# A nanobody against a YlxR domain-containing protein

The nanobody covers a mixed surface on a YlxR domain-containing protein from Eubacteriaceae: a helix rich in charged side chains, a strand bearing neighboring phenylalanines, and the loops on either side of that strand. All structures here are models of the target–binder complex, and all outcomes are predictions from them, not measurements.

Target sequence: MKKTPLRTCIVCREKKEKRKLIRIVRDKENQTVFFDKTGKANGRGAYICGSDKCIEALGNVKMINNILNVNVKKEDMENVKEDIKKYLKEEVLN

Starting nanobody: EVQLVESGGGVVQPGGSLRLSCVASRIDDEIDTVAWYRQTPGNQRDWLATISFYGTTRYADSVKGRFTVSRDNAKNTVYLQMNSLRPEDTALYYCRDLAFGYWGQGTLVTVSS

This is the structural model for those sequences.
Amino acid sequence: MKKTPLRTCIVCREKKEKRKLIRIVRDKENQTVFFDKTGKANGRGAYICGSDKCIEALGNVKMINNILNVNVKKEDMENVKEDIKKYLKEEVLN
Amino acid sequence: EVQLVESGGGVVQPGGSLRLSCVASRIDDEIDTVAWYRQTPGNQRDWLATISFYGTTRYADSVKGRFTVSRDNAKNTVYLQMNSLRPEDTALYYCRDLAFGYWGQGTLVTVSS
Repeated sequence: MKKTPLRTCIVCREKKEKRKLIRIVRDKENQTVFFDKTGKANGRGAYICGSDKCIEALGNVKMINNILNVNVKKEDMENVKEDIKKYLKEEVLN
Repeated sequence: EVQLVESGGGVVQPGGSLRLSCVASRIDDEIDTVAWYRQTPGNQRDWLATISFYGTTRYADSVKGRFTVSRDNAKNTVYLQMNSLRPEDTALYYCRDLAFGYWGQGTLVTVSS
């Protein structure tokens, strides 16, 4: 009964439990993407591993724009990466 | 569902400044990623700025350099500091939590001589 759904990391393509992945969500209205800290934000999203390699790949705006059907800029994705890194640092220390 | 309440609007002269506030209507609702918008009659809402829970910000080109979004997580409050105001900034201003937010009534900013 407690089966956790699996999701595929958009970078490394590995399937992992949803709760072990990081979700980013599009804001179609503003043509941008944000880190979904709770995992419950409304909208189209994508999942990424918490590894440094997969997080750094989020700088590939062309890939993100294609997957989420948005038009983000590089600055936007650098902000998302920064938020994720701060989140993961907090999670390790706790 | 998180309902946010805007305040701080008013009448100012061109070149003036205002600071808008954005708080949750319920005291125990924690705000997350917040965006500011404005709307003039007959037009769609225009996005202005976004601030993440961790303080990263984005601005529309039309307000970059004049508006600053900030937050005080201890007070569960987000602010929009508007400087060098112009008549075209006259609008109804809204904040919204991007994850679960609804539109509020907004706060009116009028810039006129």

Numbering runs sequentially along each chain, without an antibody scheme. Initially, the binder's CDR2 lies along the target helix from Asp76 to Glu90, CDR1 and CDR3 meet target Phe34, and CDR3 also reaches the loop from Lys40 to Asn42. Each candidate modifies the working design, the best so far, and is compared with it.

## CDR1 and the strand

D28A with T33N, both in CDR1, is predicted to strengthen binding. Asn33 keeps threonine's packing on target Phe34, and its amide adds a hydrogen bond to the backbone of Phe35. Position 28 has no steady contact before or after. The new bond may help, though neither substitution is tested alone. The pair enters the working design.

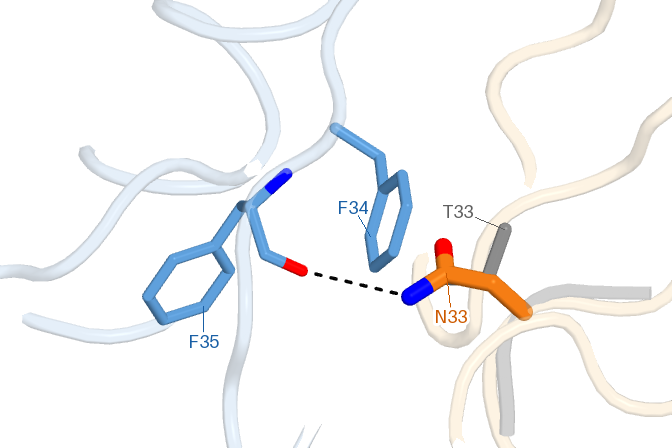
T33N beside target Phe34 and Phe35, with the old side chain gray, the new one orange and target residues blue. In every panel, a dashed line is a polar contact in that particular model; the text goes by what most predictions agree on, which may be fewer bonds.

## CDR2 along the helix

D32E, F53W and Y54I together are predicted to weaken binding greatly, and no reliable pose emerges. In the working design, Asp32 of CDR1 only grazes the target and Phe53 rests on target Lys37. Tyr54 packs against target Phe35, Lys37, Asp83, Lys86, Tyr87 and Glu90, hydrogen-bonding to Glu90 and, through backbone, to Lys86. Isoleucine lacks its ring and hydroxyl, making that a plausible cause.

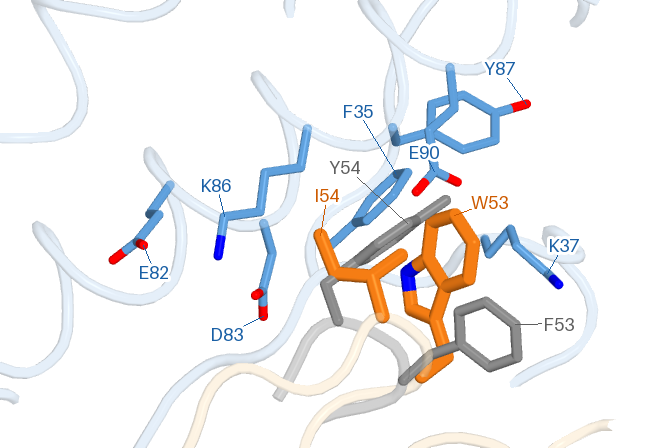
Y54I and F53W near target Phe35, Lys37, Lys86, Tyr87 and Glu90.

Combining S52N, T56G and A99V sharply weakens predicted binding and leaves the pose uncertain. Binder Ser52 and Thr56 both hydrogen-bond to target Asp83, and Thr56 also packs on Asn79, Glu82 and Asp83. Glycine cannot supply those side-chain contacts. In CDR3, valine may also crowd the spot where Ala99 meets target Ala41.

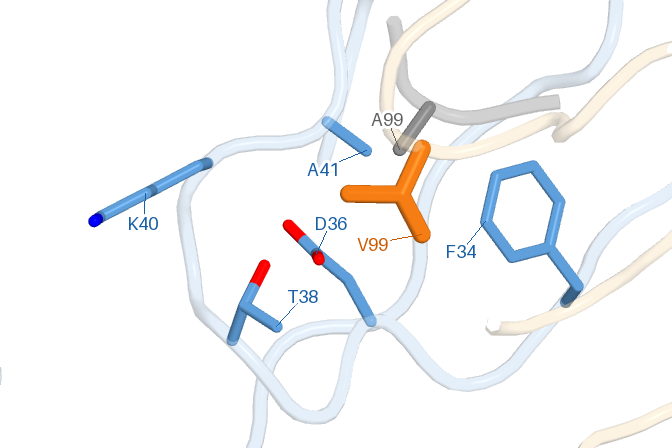
A99V near target Phe34, Lys40 and Ala41.

S52R alone is predicted to weaken binding greatly. Arginine replaces serine's hydrogen bond with a salt bridge and packing at target Asp83, and bonds to the backbone of Val33. However, binder Thr56 loses its packing on Glu82 and Asp83. The long side chain seems to disturb the loop's fit more than its complementary charge repays.

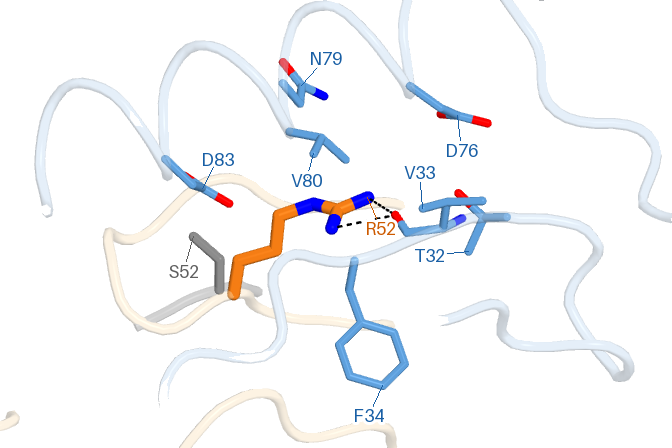
S52R near target Val33 and Asp83.

For N33D, Y54F and R58K, the prediction is much weaker binding, with no dependable placement. Aspartate lacks the donor that Asn33 offers the target's Phe35 backbone, and phenylalanine lacks the hydroxyl suited to Glu90. Lysine retains the charge of Arg58, which lies against target Thr32 and Asp76. The missing donors could matter, but their effects cannot be separated.

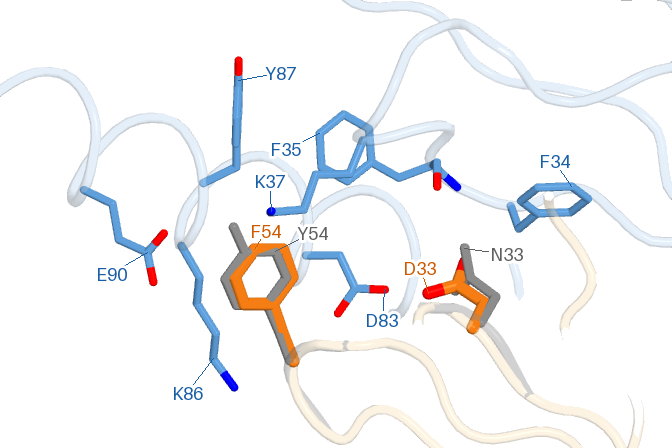
Y54F and N33D laid onto the earlier design's pose, near target Phe34, Phe35 and Glu90.

S52Y, T57M and R96W are predicted to weaken binding severely, and the model settles on no clear complex. Thr57 bonds to target Asn79 through backbone, and Arg96 of CDR3 merely brushes target Glu29, so neither has an obvious side-chain contact to lose. Tyrosine may be too bulky for Ser52's place beside target Asp83.

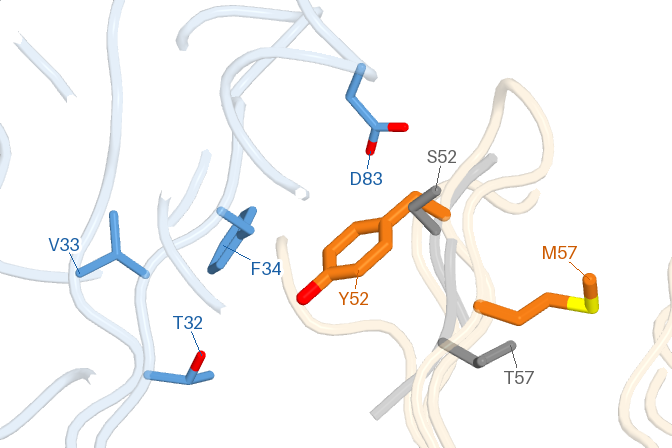
S52Y and T57M near target Thr32, Val33, Phe34 and Asp83.

## The helix and the loop beyond the strand

Pairing T56Y with A99F gives far weaker predicted binding and no trustworthy pose. Both put rings where small residues touch the target, Thr56 on the helix and Ala99 on Ala41. Crowding at either site is possible.

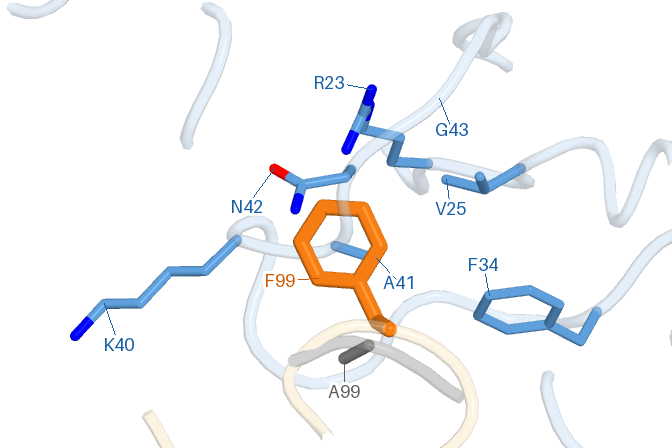
A99F laid onto the earlier design's pose, near target Phe34, Ala41 and Asn42.

Y54L, R58L and A99M are predicted to weaken binding substantially, leaving the binder's position unresolved. The leucines remove Tyr54's ring and hydroxyl and the positive charge beside target Asp76, while methionine adds length at target Ala41. Any of these could contribute.

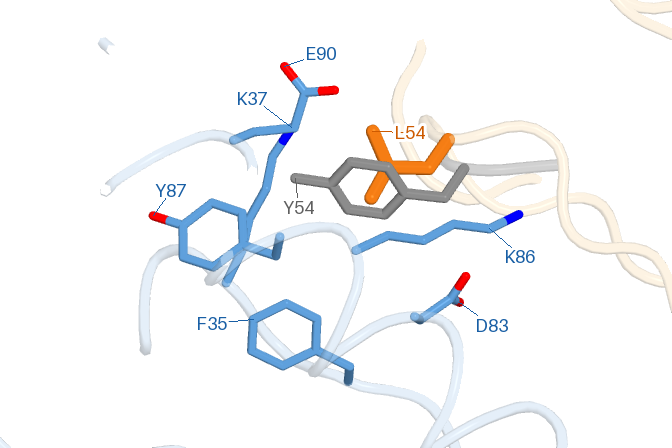
Y54L near target Phe35, Lys86, Tyr87 and Glu90.

With D32N and Y54L, predicted binding is much weaker. Asn32 skims target Lys37 and Thr38 just as aspartate does. Leu54 still packs on target Asp83, Lys86 and Tyr87, but loses Phe35, Lys37, Glu90 and tyrosine's hydrogen bonds. Binder Phe53 picks up Phe35 and Tyr87, while Thr56 stops packing on Asp83. The pattern suggests that a smaller hydrophobe cannot do tyrosine's job.

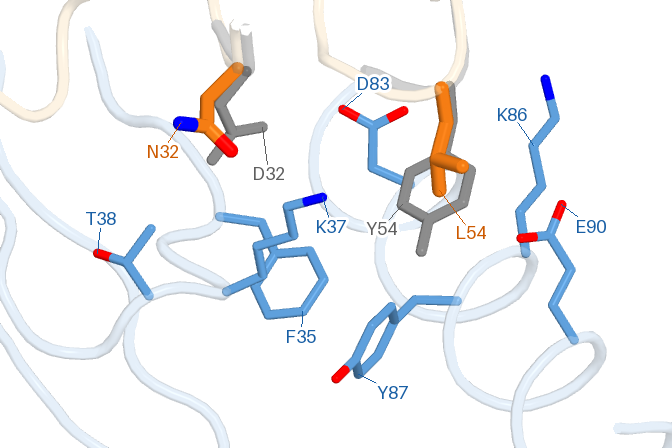
Y54L and D32N near target Phe35, Lys37, Thr38, Tyr87 and Glu90.

The candidate carrying D32Y, L98G and F100M is predicted to weaken binding. Tyr32 gains packing on target Lys37 and Thr38, but Gly98 nearly gives up leucine's contact with Phe34. Met100 only brushes target Asn42, where Phe100 brushes Lys40 too, and binder Asn33 loses its bond to Phe35. The losses along the strand may outweigh the gain.

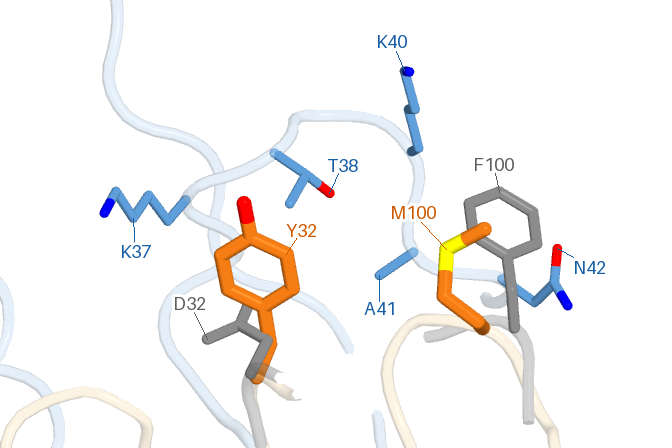
D32Y and F100M near target Lys37, Thr38, Lys40 and Asn42.

S52N, F53L and T56W bring a large drop in predicted binding, without a credible pose. They alter both hydroxyl-bearing partners of target Asp83 and remove the ring on target Lys37. Tryptophan may fit poorly in threonine's place, although S52N is also shared with an earlier weakened candidate.

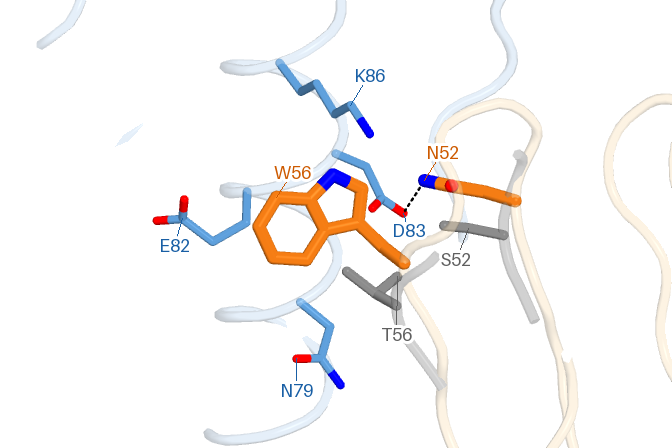
T56W and S52N near target Asn79, Glu82, Asp83 and Lys86.

## The charged edges

G101D, in CDR3, is predicted to strengthen binding. Neither glycine nor aspartate contacts the target steadily. Elsewhere, binder Arg58 gains packing and a salt bridge with target Glu75, Arg96 gains a salt bridge with target Asp27, and Asn33 loses its bond to Phe35. The effect appears indirect, perhaps through loop shape. Asp101 joins the working design.

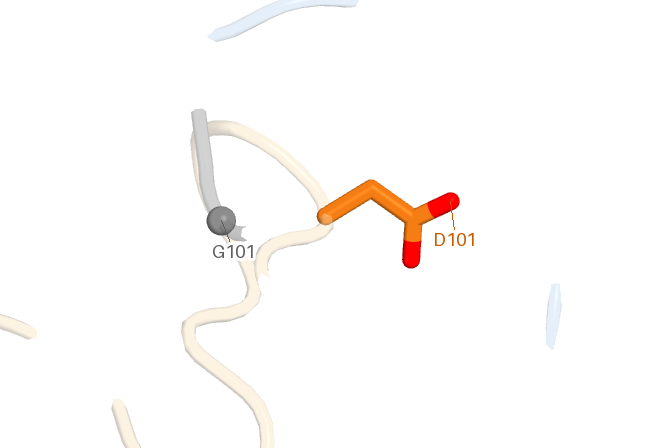
G101D, with no target residue close enough to be drawn.

Together, Y54T, R58M and R96Q are predicted to weaken binding greatly, and the pose becomes unreliable. The neutral replacements cannot form the arginines' salt bridges to target Glu75, Asp76 and Asp27. Threonine has a hydroxyl but probably lacks the reach for target Glu90.

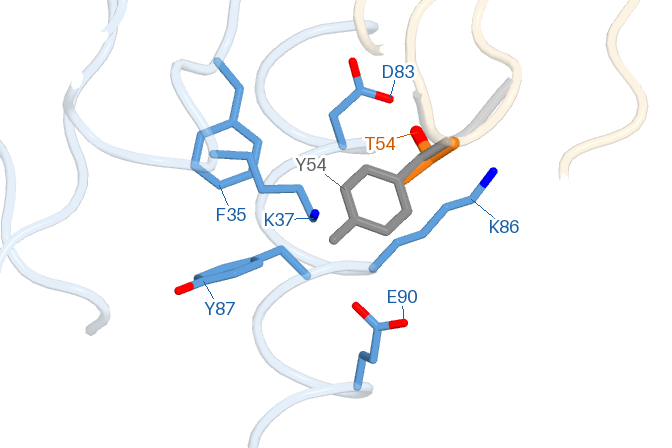
Y54T laid onto the earlier design's pose, near target Phe35, Tyr87 and Glu90.

Y54H with R58L also leaves predicted binding far weaker, with no convincing complex. Histidine is aromatic and polar but shorter than tyrosine, and leucine cannot pair with target Glu75 or Asp76. Either change could be responsible.

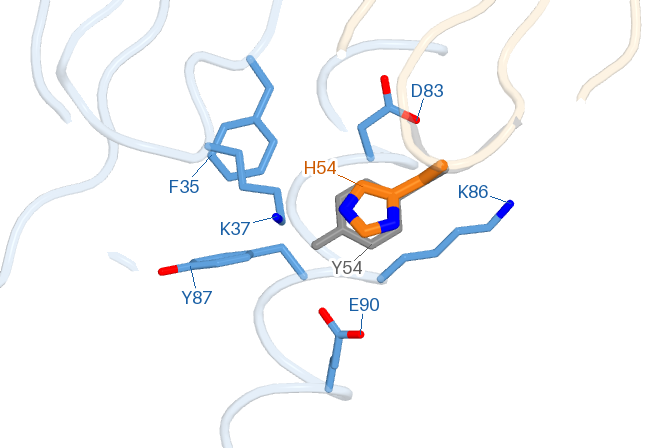
Y54H laid onto the earlier design's pose, near target Phe35, Tyr87 and Glu90.

## CDR1 and CDR2 across the strand and helix

I31L, D32Q and R58K are predicted to strengthen binding. Position 31 remains without steady contact. Gln32 packs on target Thr38, whereas aspartate only grazes Lys37, and binder Phe100 now reaches Thr38 too. Lys58 keeps the salt bridge to target Asp76 but gives up Glu75 and arginine's packing. Closer contact at Thr38 may explain the gain, though no substitution is isolated. All three are carried forward.

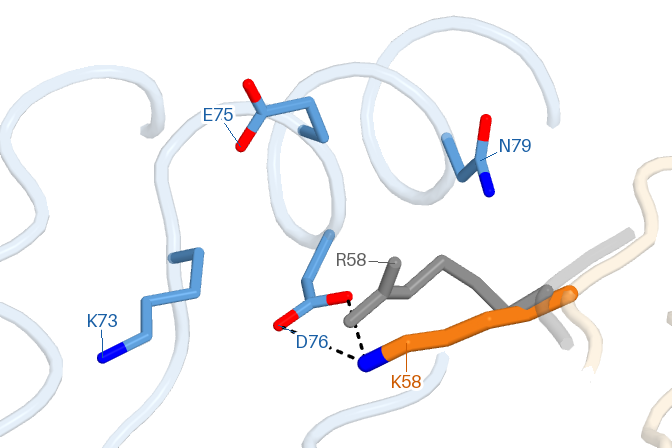
R58K near target Glu75, Asp76 and Asn79.

N33Y, F53W and T56V are predicted to weaken binding considerably. Tyr33 and Trp53 retain the packing on target Phe34 and Lys37, respectively. Val56 keeps threonine's shape and helix packing but cannot hydrogen-bond to target Asp83. Binder Gln32 loses target Thr38, Trp47 loses target Asn30, and Arg96 trades packing on target Glu29 for a salt bridge. The missing hydroxyl is a likely contributor, though the larger rings may also shift the fit.

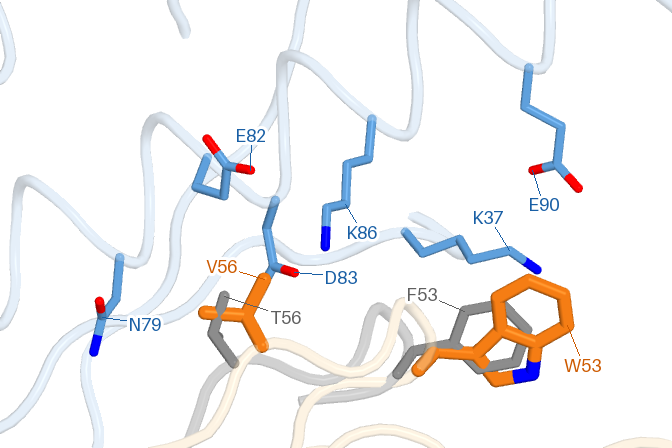
T56V and F53W near target Lys37, Asn79, Glu82 and Asp83.

## What the target surface asks for

The best design carries D28A, I31L, D32Q, T33N, R58K and G101D. It has a confidently modeled interface and is predicted to bind much more strongly than the start.

Final nanobody: EVQLVESGGGVVQPGGSLRLSCVASRIADELQNVAWYRQTPGNQRDWLATISFYGTTKYADSVKGRFTVSRDNAKNTVYLQMNSLRPEDTALYYCRDLAFDYWGQGTLVTVSS

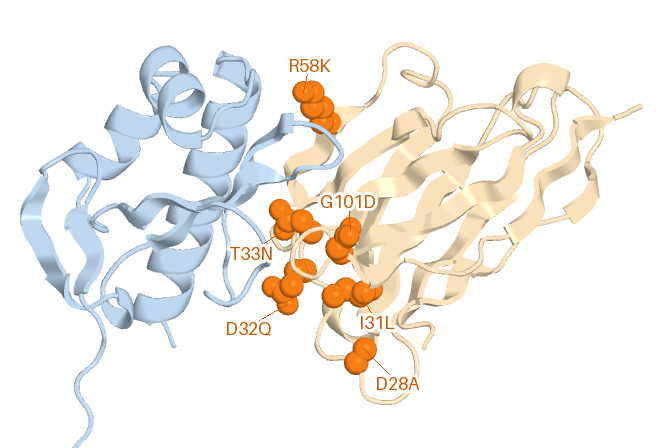
The final complex, with the target pale blue, the binder pale orange and side chains that differ from the start as orange spheres.

The predictions favor keeping the center of CDR2: tyrosine at 54, spanning target Phe35 and the helix out to Glu90, and small hydroxyl-bearing residues at 52 and 56 for target Asp83. Every candidate altering these positions is predicted to bind far more weakly, though only S52R is tested alone.

Around that center, the models favor positive residues at 58 and 96 for target Asp76 and Asp27, Phe53 on target Lys37, leucine at 98 on target Phe34, and a small residue at 99 against target Ala41. The predicted gains come with amides at 32 and 33 and aspartate at 101. The changes to avoid appear to be added bulk at 52, 56 or 99, loss of the hydroxyls facing the helix, and loss of positive charge opposite the acidic edges.